# Designing an antibody Fv against phosphocarrier protein HPr

Target, phosphocarrier protein HPr: MTARTVTLGSKSGLHARPAAMFVQKAKSFQSQISLSKNDKTVNGKSILSVISLGALKGDQVLLQTNGEDADAALENLAGLLEQDLG

Starting Fv, numbered sequentially along each chain: VH: EVQLVQSGAEVKKPGASVKVSCKASGYTRDVSVVHWVRQAPGQGLEWIGGIHPILGTTKYRQKFQGRVTMTADTSTSTVYMELSSLRSEDTAVYYCARQERIYEGDIIREGLKVWGQGTLVTVSS VL: DVQVTQSPSSLSASVGDRVTITCRSSQSALDSDGKNQLSWYLHKPGKAPQLLIYEASNRASGVPDRFSGSGSGTDFTLTISSLQPEDFATYYCMQRRDGTRTFGQGTKVEIK

Predicted complex (target, then binder):
Amino acid sequence: MTARTVTLGSKSGLHARPAAMFVQKAKSFQSQISLSKNDKTVNGKSILSVISLGALKGDQVLLQTNGEDADAALENLAGLLEQDLG
Amino acid sequence: EVQLVQSGAEVKKPGASVKVSCKASGYTRDVSVVHWVRQAPGQGLEWIGGIHPILGTTKYRQKFQGRVTMTADTSTSTVYMELSSLRSEDTAVYYCARQERIYEGDIIREGLKVWGQGTLVTVSS
Amino acid sequence: DVQVTQSPSSLSASVGDRVTITCRSSQSALDSDGKNQLSWYLHKPGKAPQLLIYEASNRASGVPDRFSGSGSGTDFTLTISSLQPEDFATYYCMQRRDGTRTFGQGTKVEIK
């Protein structure tokens, strides 16, 4: 299991376009991908679940990846979360 | 497989504080929230609160707000619950429980599956 | 605050009986992701609680298939299709809402 706490950079948080971009990229990895905020953990490959997290710009989320490409997934997806994607 | 081991029984006087520990042992692939639940004699289960050990975020039931503090030490895989201004009504068995993530394909489901053995806290004058 | 009420508070039944326990909440357990955040637990004196059902209807690993859960929103049911001697215990539902967990008051199942 690899994990990283990430501060969200997108103005819209994990909603609309930033959420769609994250999910699309997450699906490109073989690893299981999860995002946690407070007590809630969601599947990072599910758009409805990611949006339901209610994460806003500046929130800290925990990204966890598990699988053979977990390290690559962590680096790429953490970078995506930190960027301002709108 | 993960086991939760709690600190031993405590006897306290009214007005004191108690700090109960909950140590995770065994292999864990996930980090998840640890919850505290108590049962007073003749009463049902009562949720006290929870802490995410890495994010550091906490949530407490309103009636305990101001009297409970939960902390985590990731280097020892241990979570603590401290309850202050103890009263006789606080006499209970205190449990920690780990929020498990249950993977079913692309769905993550959660429940309180792994529980500690319980810690009896007795508050008597 | 969410209020969670179980019915009945206690019952007596014989081995082999079908037992149903209901859980009613003052506020919906349905989360924005379509999941009902309600779980069922078994608790025996001197032992830690045991998870039976999560997200209203899913059996936890190792739980016999005589246990089933149903319901959505505010009304939920735990069913034991054929009561066994090891099933006498107190049963609790628990709802998550907005990060808070609320247990029902419990249902004590006694074997006649």

All structures here, and all verdicts on whether a change helps, harms or preserves binding, are computed rather than measured.

## 1. VH R101M and VL D33G

VH Arg101 rests against target Thr41, while VL Asp33 grazes target Lys40 and Ser52. What happens when they become methionine and glycine?

Result: The pair is predicted to be very damaging, so the starting design remains the parent sequence. Met101 still meets Thr41, but Gly33 has no lasting contact, and neighboring VL Asp31 loses its salt bridge to Lys40. Glycine may loosen this loop, although either change could be responsible.

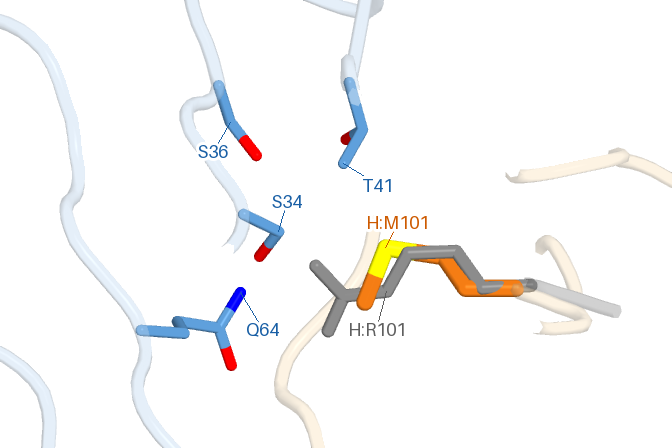
VH R101M near target Ser34, Ser36, Thr41 and Gln64, with the old side chain gray, the new one orange and the target blue. Dashes in these pictures mark polar contacts in a single prediction; a bond that most other predictions lack is treated as absent in the text.

## 2. VH E110Q and VL D31R

VH Glu110 hydrogen-bonds to target Thr41, and VL Asp31 forms a salt bridge with target Lys40. What follows from neutralizing the first charge and reversing the second?

Result: This variant is computed to be strongly unfavorable and is dropped. It cannot be placed reliably on the target, so its contacts are unknown. Repulsion between Arg31 and Lys40 is one plausible cause.

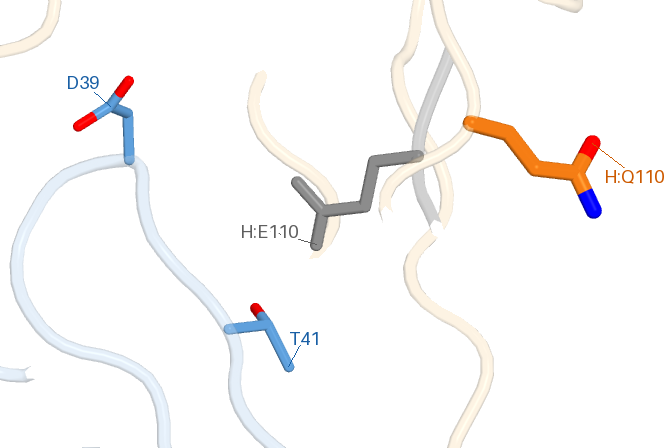
VH E110Q, overlaid on the parent's pose, with target Asp39 and Thr41.

## 3. VH L55Q and T57N

VH Leu55 lies against target Ser36, Lys37, Val61 and Leu62, and VH Thr57 against target Asn38. How do two amide side chains fare here?

Result: They are predicted to be severely damaging, and neither is kept. Asn57 hydrogen-bonds to Asn38, but Gln55 only skims the target. The new bond probably cannot repay the lost hydrophobic packing.

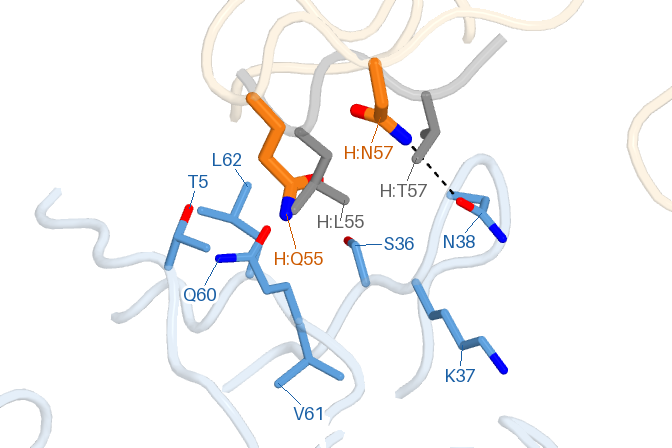
VH L55Q and T57N with target Ser36, Lys37, Asn38, Val61 and Leu62.

## 4. VH Y103W and I108L

In CDR-H3, VH Tyr103 touches target Gln32, and VH Ile108 touches target Val42 and Asn43. What do a larger ring and a differently branched chain do?

Result: The combination is predicted to be advantageous and becomes the parent sequence. Trp103 hydrogen-bonds to Gln32 and covers target Gln32, Ile33 and Asn43. Leu108 extends its contacts to target Thr41, against which VH Glu110 now also packs. Broader coverage likely explains the gain, though the two contributions cannot be separated.

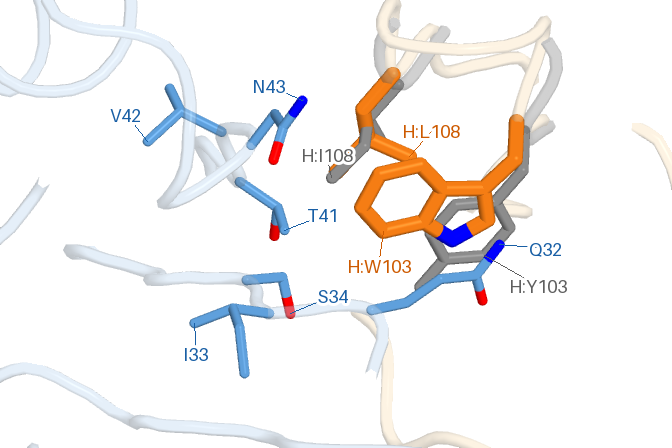
VH Y103W and I108L with target Gln32, Ile33, Thr41, Val42 and Asn43.

## 5. VH L55M and D106Y

VH Leu55 occupies the patch around target Val61 and Leu62, and the backbone of VH Asp106 hydrogen-bonds to target Asn43. What is the effect of methionine and tyrosine, respectively?

Result: Computed to be highly unfavorable, the pair is discarded. Met55 stays on its patch and Tyr106 reaches target Met1, Gln32, Ser34 and Asn66, but the pose shifts. The Asn43 bond disappears, as does the backbone bond from VH Val31 to target Gln64. Accommodating the bulky tyrosine may pull other contacts out of register.

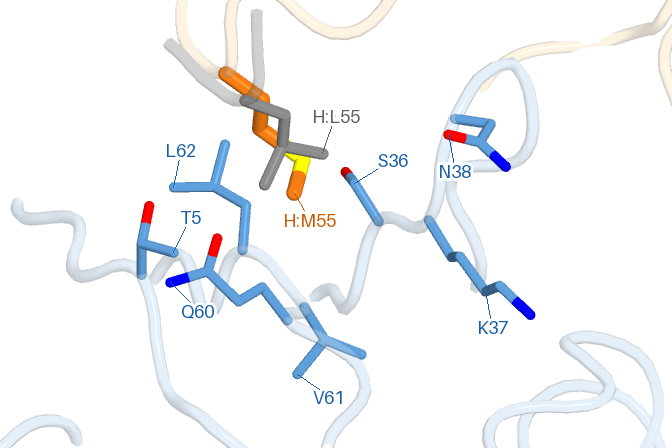
VH L55M with target Ser36, Lys37, Gln60, Val61 and Leu62.

## 6. VH L108I and VL S32A

VH Leu108 spans target Thr41, Val42 and Asn43, while VL Ser32 lightly brushes target Lys40, Leu48 and Ser52. What if isoleucine returns and the serine loses its hydroxyl?

Result: The changes are predicted to be damaging, and the parent sequence stands. Ile108 and VH Glu110 no longer pack against Thr41, Ala32 makes no stable contact, and the salt bridge from VL Asp31 to Lys40 goes. Either site could account for the decline.

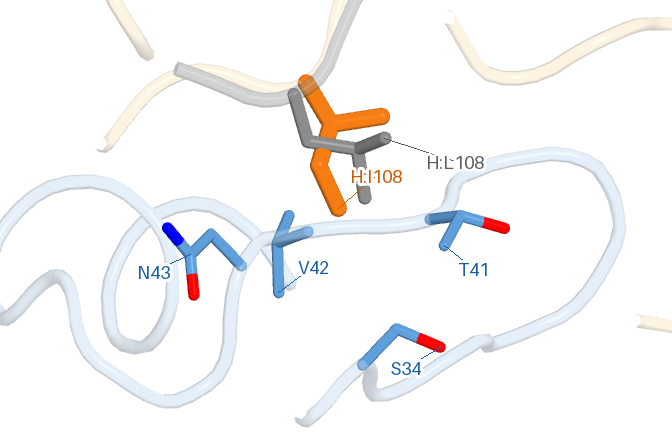
VH L108I with target Ser34, Thr41, Val42 and Asn43.

## 7. VH I54V and G111A

VH Ile54 leans on target Leu62, whereas VH Gly111 has no consistent target contact. What comes of removing a carbon from one and adding a carbon to the other?

Result: This variant is computed to be favorable, and both changes enter the parent sequence. Val54 still touches Leu62, now joined by VH Val31, and Ala111 remains out of contact. VL Asp31 and Asp33 give up salt bridges to target Lys40, while hydrogen bonds form from VL Ser32 to Lys40 and from Asp33 to target Ser49. A smaller side chain or a stiffer CDR-H3 may let the Fv settle differently.

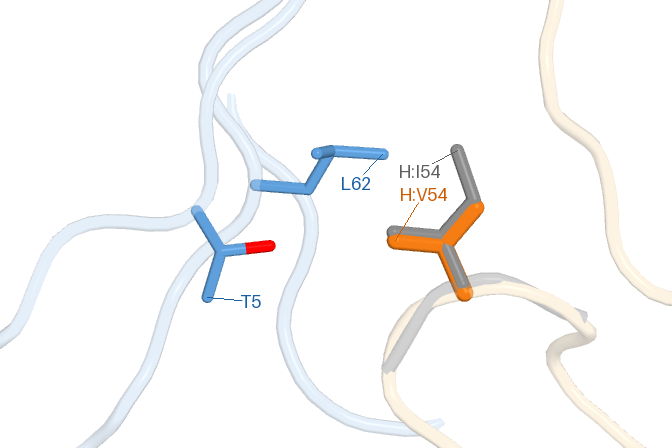
VH I54V with target Thr5 and Leu62.

## 8. VH R109H and K113A

Neither VH Arg109 nor VH Lys113, both in CDR-H3, engages the target steadily. Does replacing their positive charges matter?

Result: The pair is predicted to be tolerated, without a gain, so the parent sequence is unchanged. His109 and Ala113 also stay off the target, which may explain the indifference. VH Glu110 gains hydrogen bonds to target Thr41, to no evident net benefit.

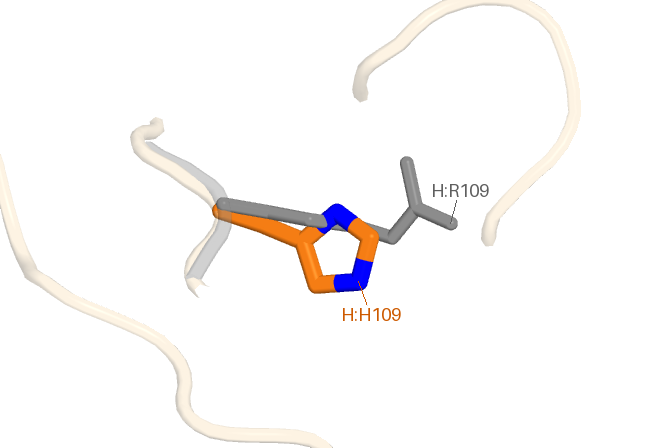
VH R109H, with no target residue near enough to draw.

## 9. VH D30E

VH Asp30, in CDR-H1, makes only glancing contact with target Met1 and Gln64. What does a longer acid do?

Result: The change is computed to be neutral and is not adopted. Glu30 grazes the same residues, suggesting that the extra reach finds no new partner.

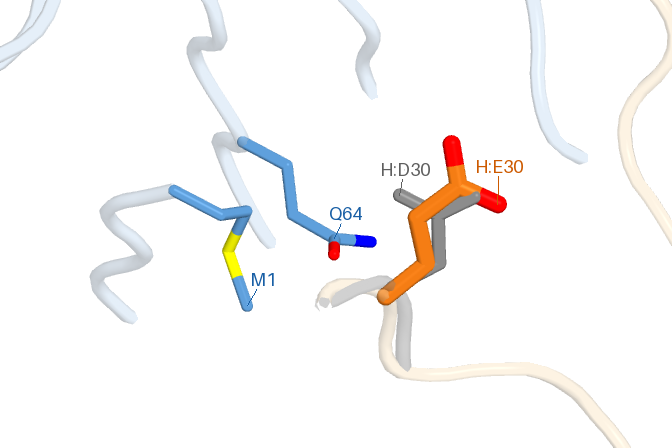
VH D30E with target Met1 and Gln64.

## 10. VH W103M and L108I

VH Trp103 covers target Gln32, Ile33 and Asn43, and VH Leu108 covers target Thr41 through Asn43. How do methionine and isoleucine compare?

Result: Together they are computed to be unfavorable and are set aside. Ile108 retains all three contacts this time, but Met103 holds none, pointing to the missing ring as the likelier cause. As in variant 6, however, VH Glu110 stops packing against Thr41, so isoleucine may contribute.

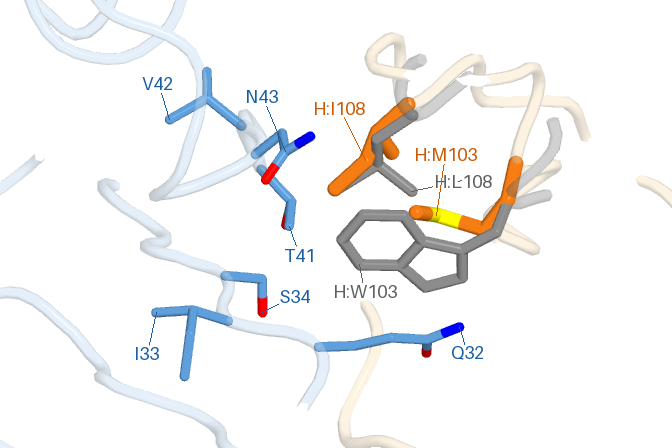
VH W103M and L108I with target Gln32, Ile33, Thr41, Val42 and Asn43.

## 11. VH G56L

VH Gly56 sits between two contacting residues of CDR-H2 but has no regular target partner itself. What happens when it acquires a leucine side chain?

Result: Leucine is predicted to be tolerated but no better, so glycine stays. Leu56 finds no partner either; lying beside the interface is apparently not enough to make a hydrophobic group useful.

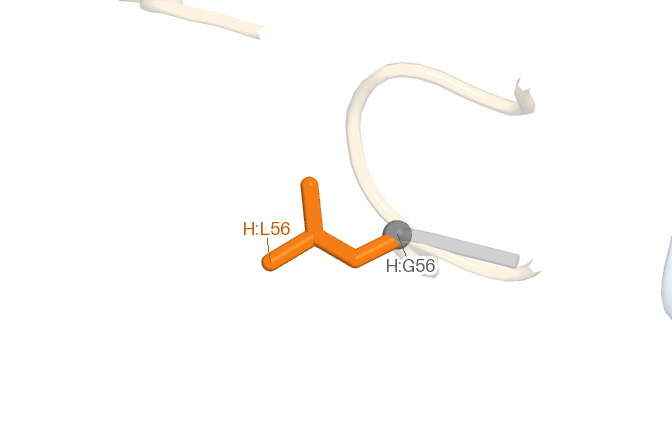
VH G56L, with no target residue within drawing range.

## 12. VH E110L and VL R97L

VH Glu110 packs against target Thr41, and VL Arg97 lacks a persistent target contact. What if both become leucine?

Result: The prediction is that this is very damaging, and the variant is dropped. Leu110 scarcely reaches Thr41, and Leu97 remains unengaged. VH Gln99 and VL Arg96 lose hydrogen bonds to the backbone of target Asp39, and VL Ser32 loses its bond to target Lys40. A new salt bridge from VH Asp106 to target Lys45 does not compensate. One or both replaced residues may organize this polar network.

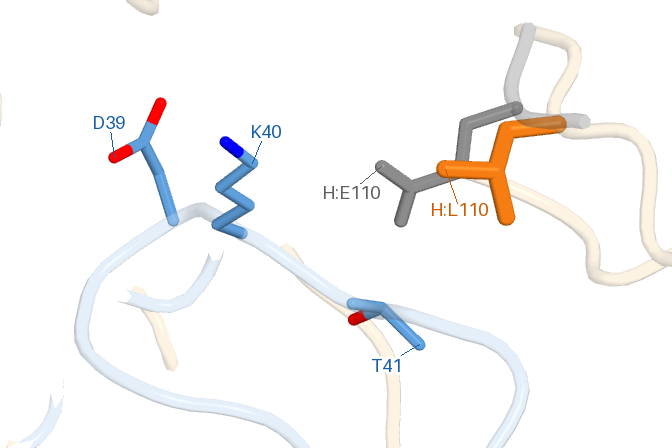
VH E110L with target Asp39, Lys40 and Thr41.

## 13. VH R101F and W103L

In the current parent sequence, VH Arg101 touches target Thr41 and hydrogen-bonds to target Ser34 and Gln64. VH Trp103 lies across target Gln32, Ile33 and Asn43. How do phenylalanine and leucine perform in their places?

Result: The pair is computed to be strongly unfavorable and is rejected. Phe101 keeps only the Thr41 contact, and Leu103 merely brushes Gln32 and Asn43. As in variant 10, losing tryptophan's broad surface probably hurts, though phenylalanine may add its own penalty.

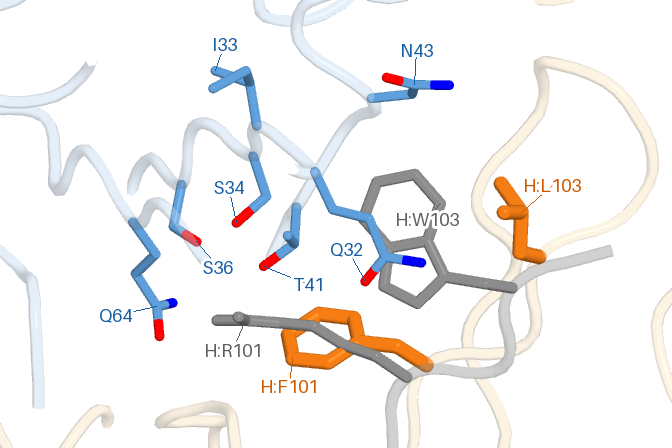
VH R101F and W103L with target Gln32, Ile33, Ser34, Thr41, Asn43 and Gln64.

## 14. VH R29F and T57V

VH Arg29 contacts target Met1, and VH Thr57 contacts target Asn38. What is the effect of making both nonpolar?

Result: This is predicted to be damaging, so neither change carries forward. Val57 still meets Asn38, but Phe29 hardly touches Met1, and VH Val31 loses its backbone bond to target Gln64. Phenylalanine may disturb CDR-H1, although the lost threonine hydroxyl could matter too.

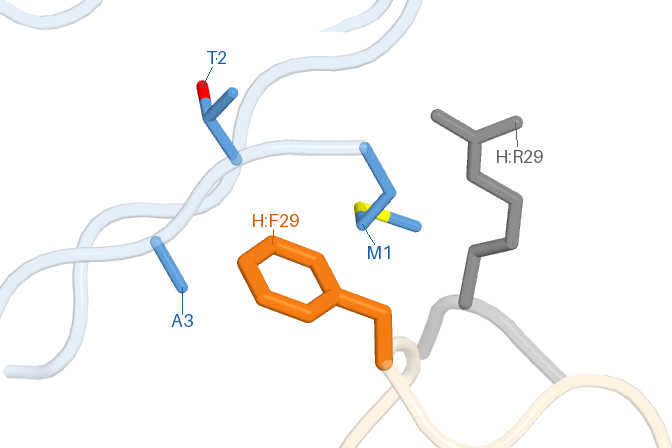
VH R29F with target Met1, Thr2 and Ala3.

## 15. VH R101L

VH Arg101 hydrogen-bonds to target Ser34 and Gln64 and rests on target Thr41. What does leucine alone do here?

Result: The change is predicted to be advantageous and is kept. Leu101 retains the Thr41 packing without either hydrogen bond. VH Arg29 now bonds to target Gln32 and touches target Asn66, while VH Glu110 bonds to the Thr41 backbone. Arginine's bonds may not have repaid the cost of partly burying its charge. Methionine and phenylalanine also removed that charge, so their poor outcomes may reflect their shapes or the accompanying changes.

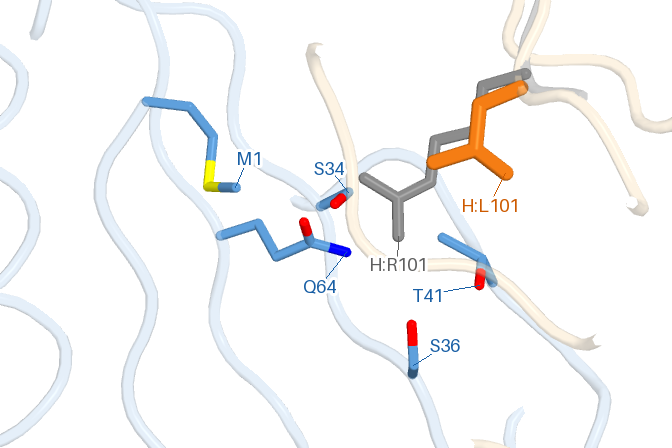
VH R101L with target Met1, Ser34, Ser36, Thr41 and Gln64.

## What HPr wants from a binder

Variant 15 is the best overall, carrying VH I54V, R101L, Y103W, I108L and G111A. It is computed to be far more favorable than the start, with a confidently predicted interface.

Final sequence: VH: EVQLVQSGAEVKKPGASVKVSCKASGYTRDVSVVHWVRQAPGQGLEWIGGIHPVLGTTKYRQKFQGRVTMTADTSTSTVYMELSSLRSEDTAVYYCARQELIWEGDILREALKVWGQGTLVTVSS VL: DVQVTQSPSSLSASVGDRVTITCRSSQSALDSDGKNQLSWYLHKPGKAPQLLIYEASNRASGVPDRFSGSGSGTDFTLTISSLQPEDFATYYCMQRRDGTRTFGQGTKVEIK

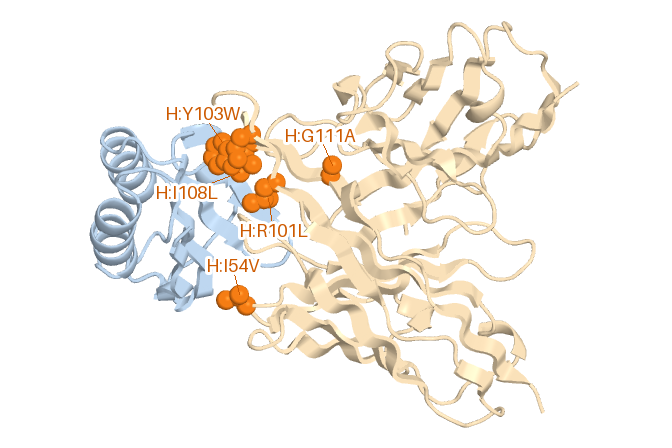
The final complex, with the target pale blue, the binder pale orange and side chains differing from the start as orange spheres.

The predictions favor well-fitted nonpolar packing on the target's strands: VH Leu55 by target Val61 and Leu62, a broad tryptophan ring at VH 103 over target Gln32, Ile33 and Asn43, and leucines at VH 101 and 108 around target Thr41. The small VH Val54 and Ala111 are favored as a pair.

Around target Asp39 and Lys40, they favor polar partners. VL Arg96 and VL Arg101 supply salt bridges to Asp39, VH Gln99 bonds to its backbone, and VL Ser32 bonds to Lys40. Nearby, VH Glu110 and VL Asp33 engage target Thr41 and Ser49.

Changes tried at VH 30, 56, 109 and 113 make little predicted difference. The cautions all come from paired changes, but they argue against glutamine at VH 55, removing the ring at VH 103, replacing the acids at VH 110, VL 31 or VL 33, and aromatic substitutions at VH 29 or 106, which coincide with lost backbone hydrogen bonds.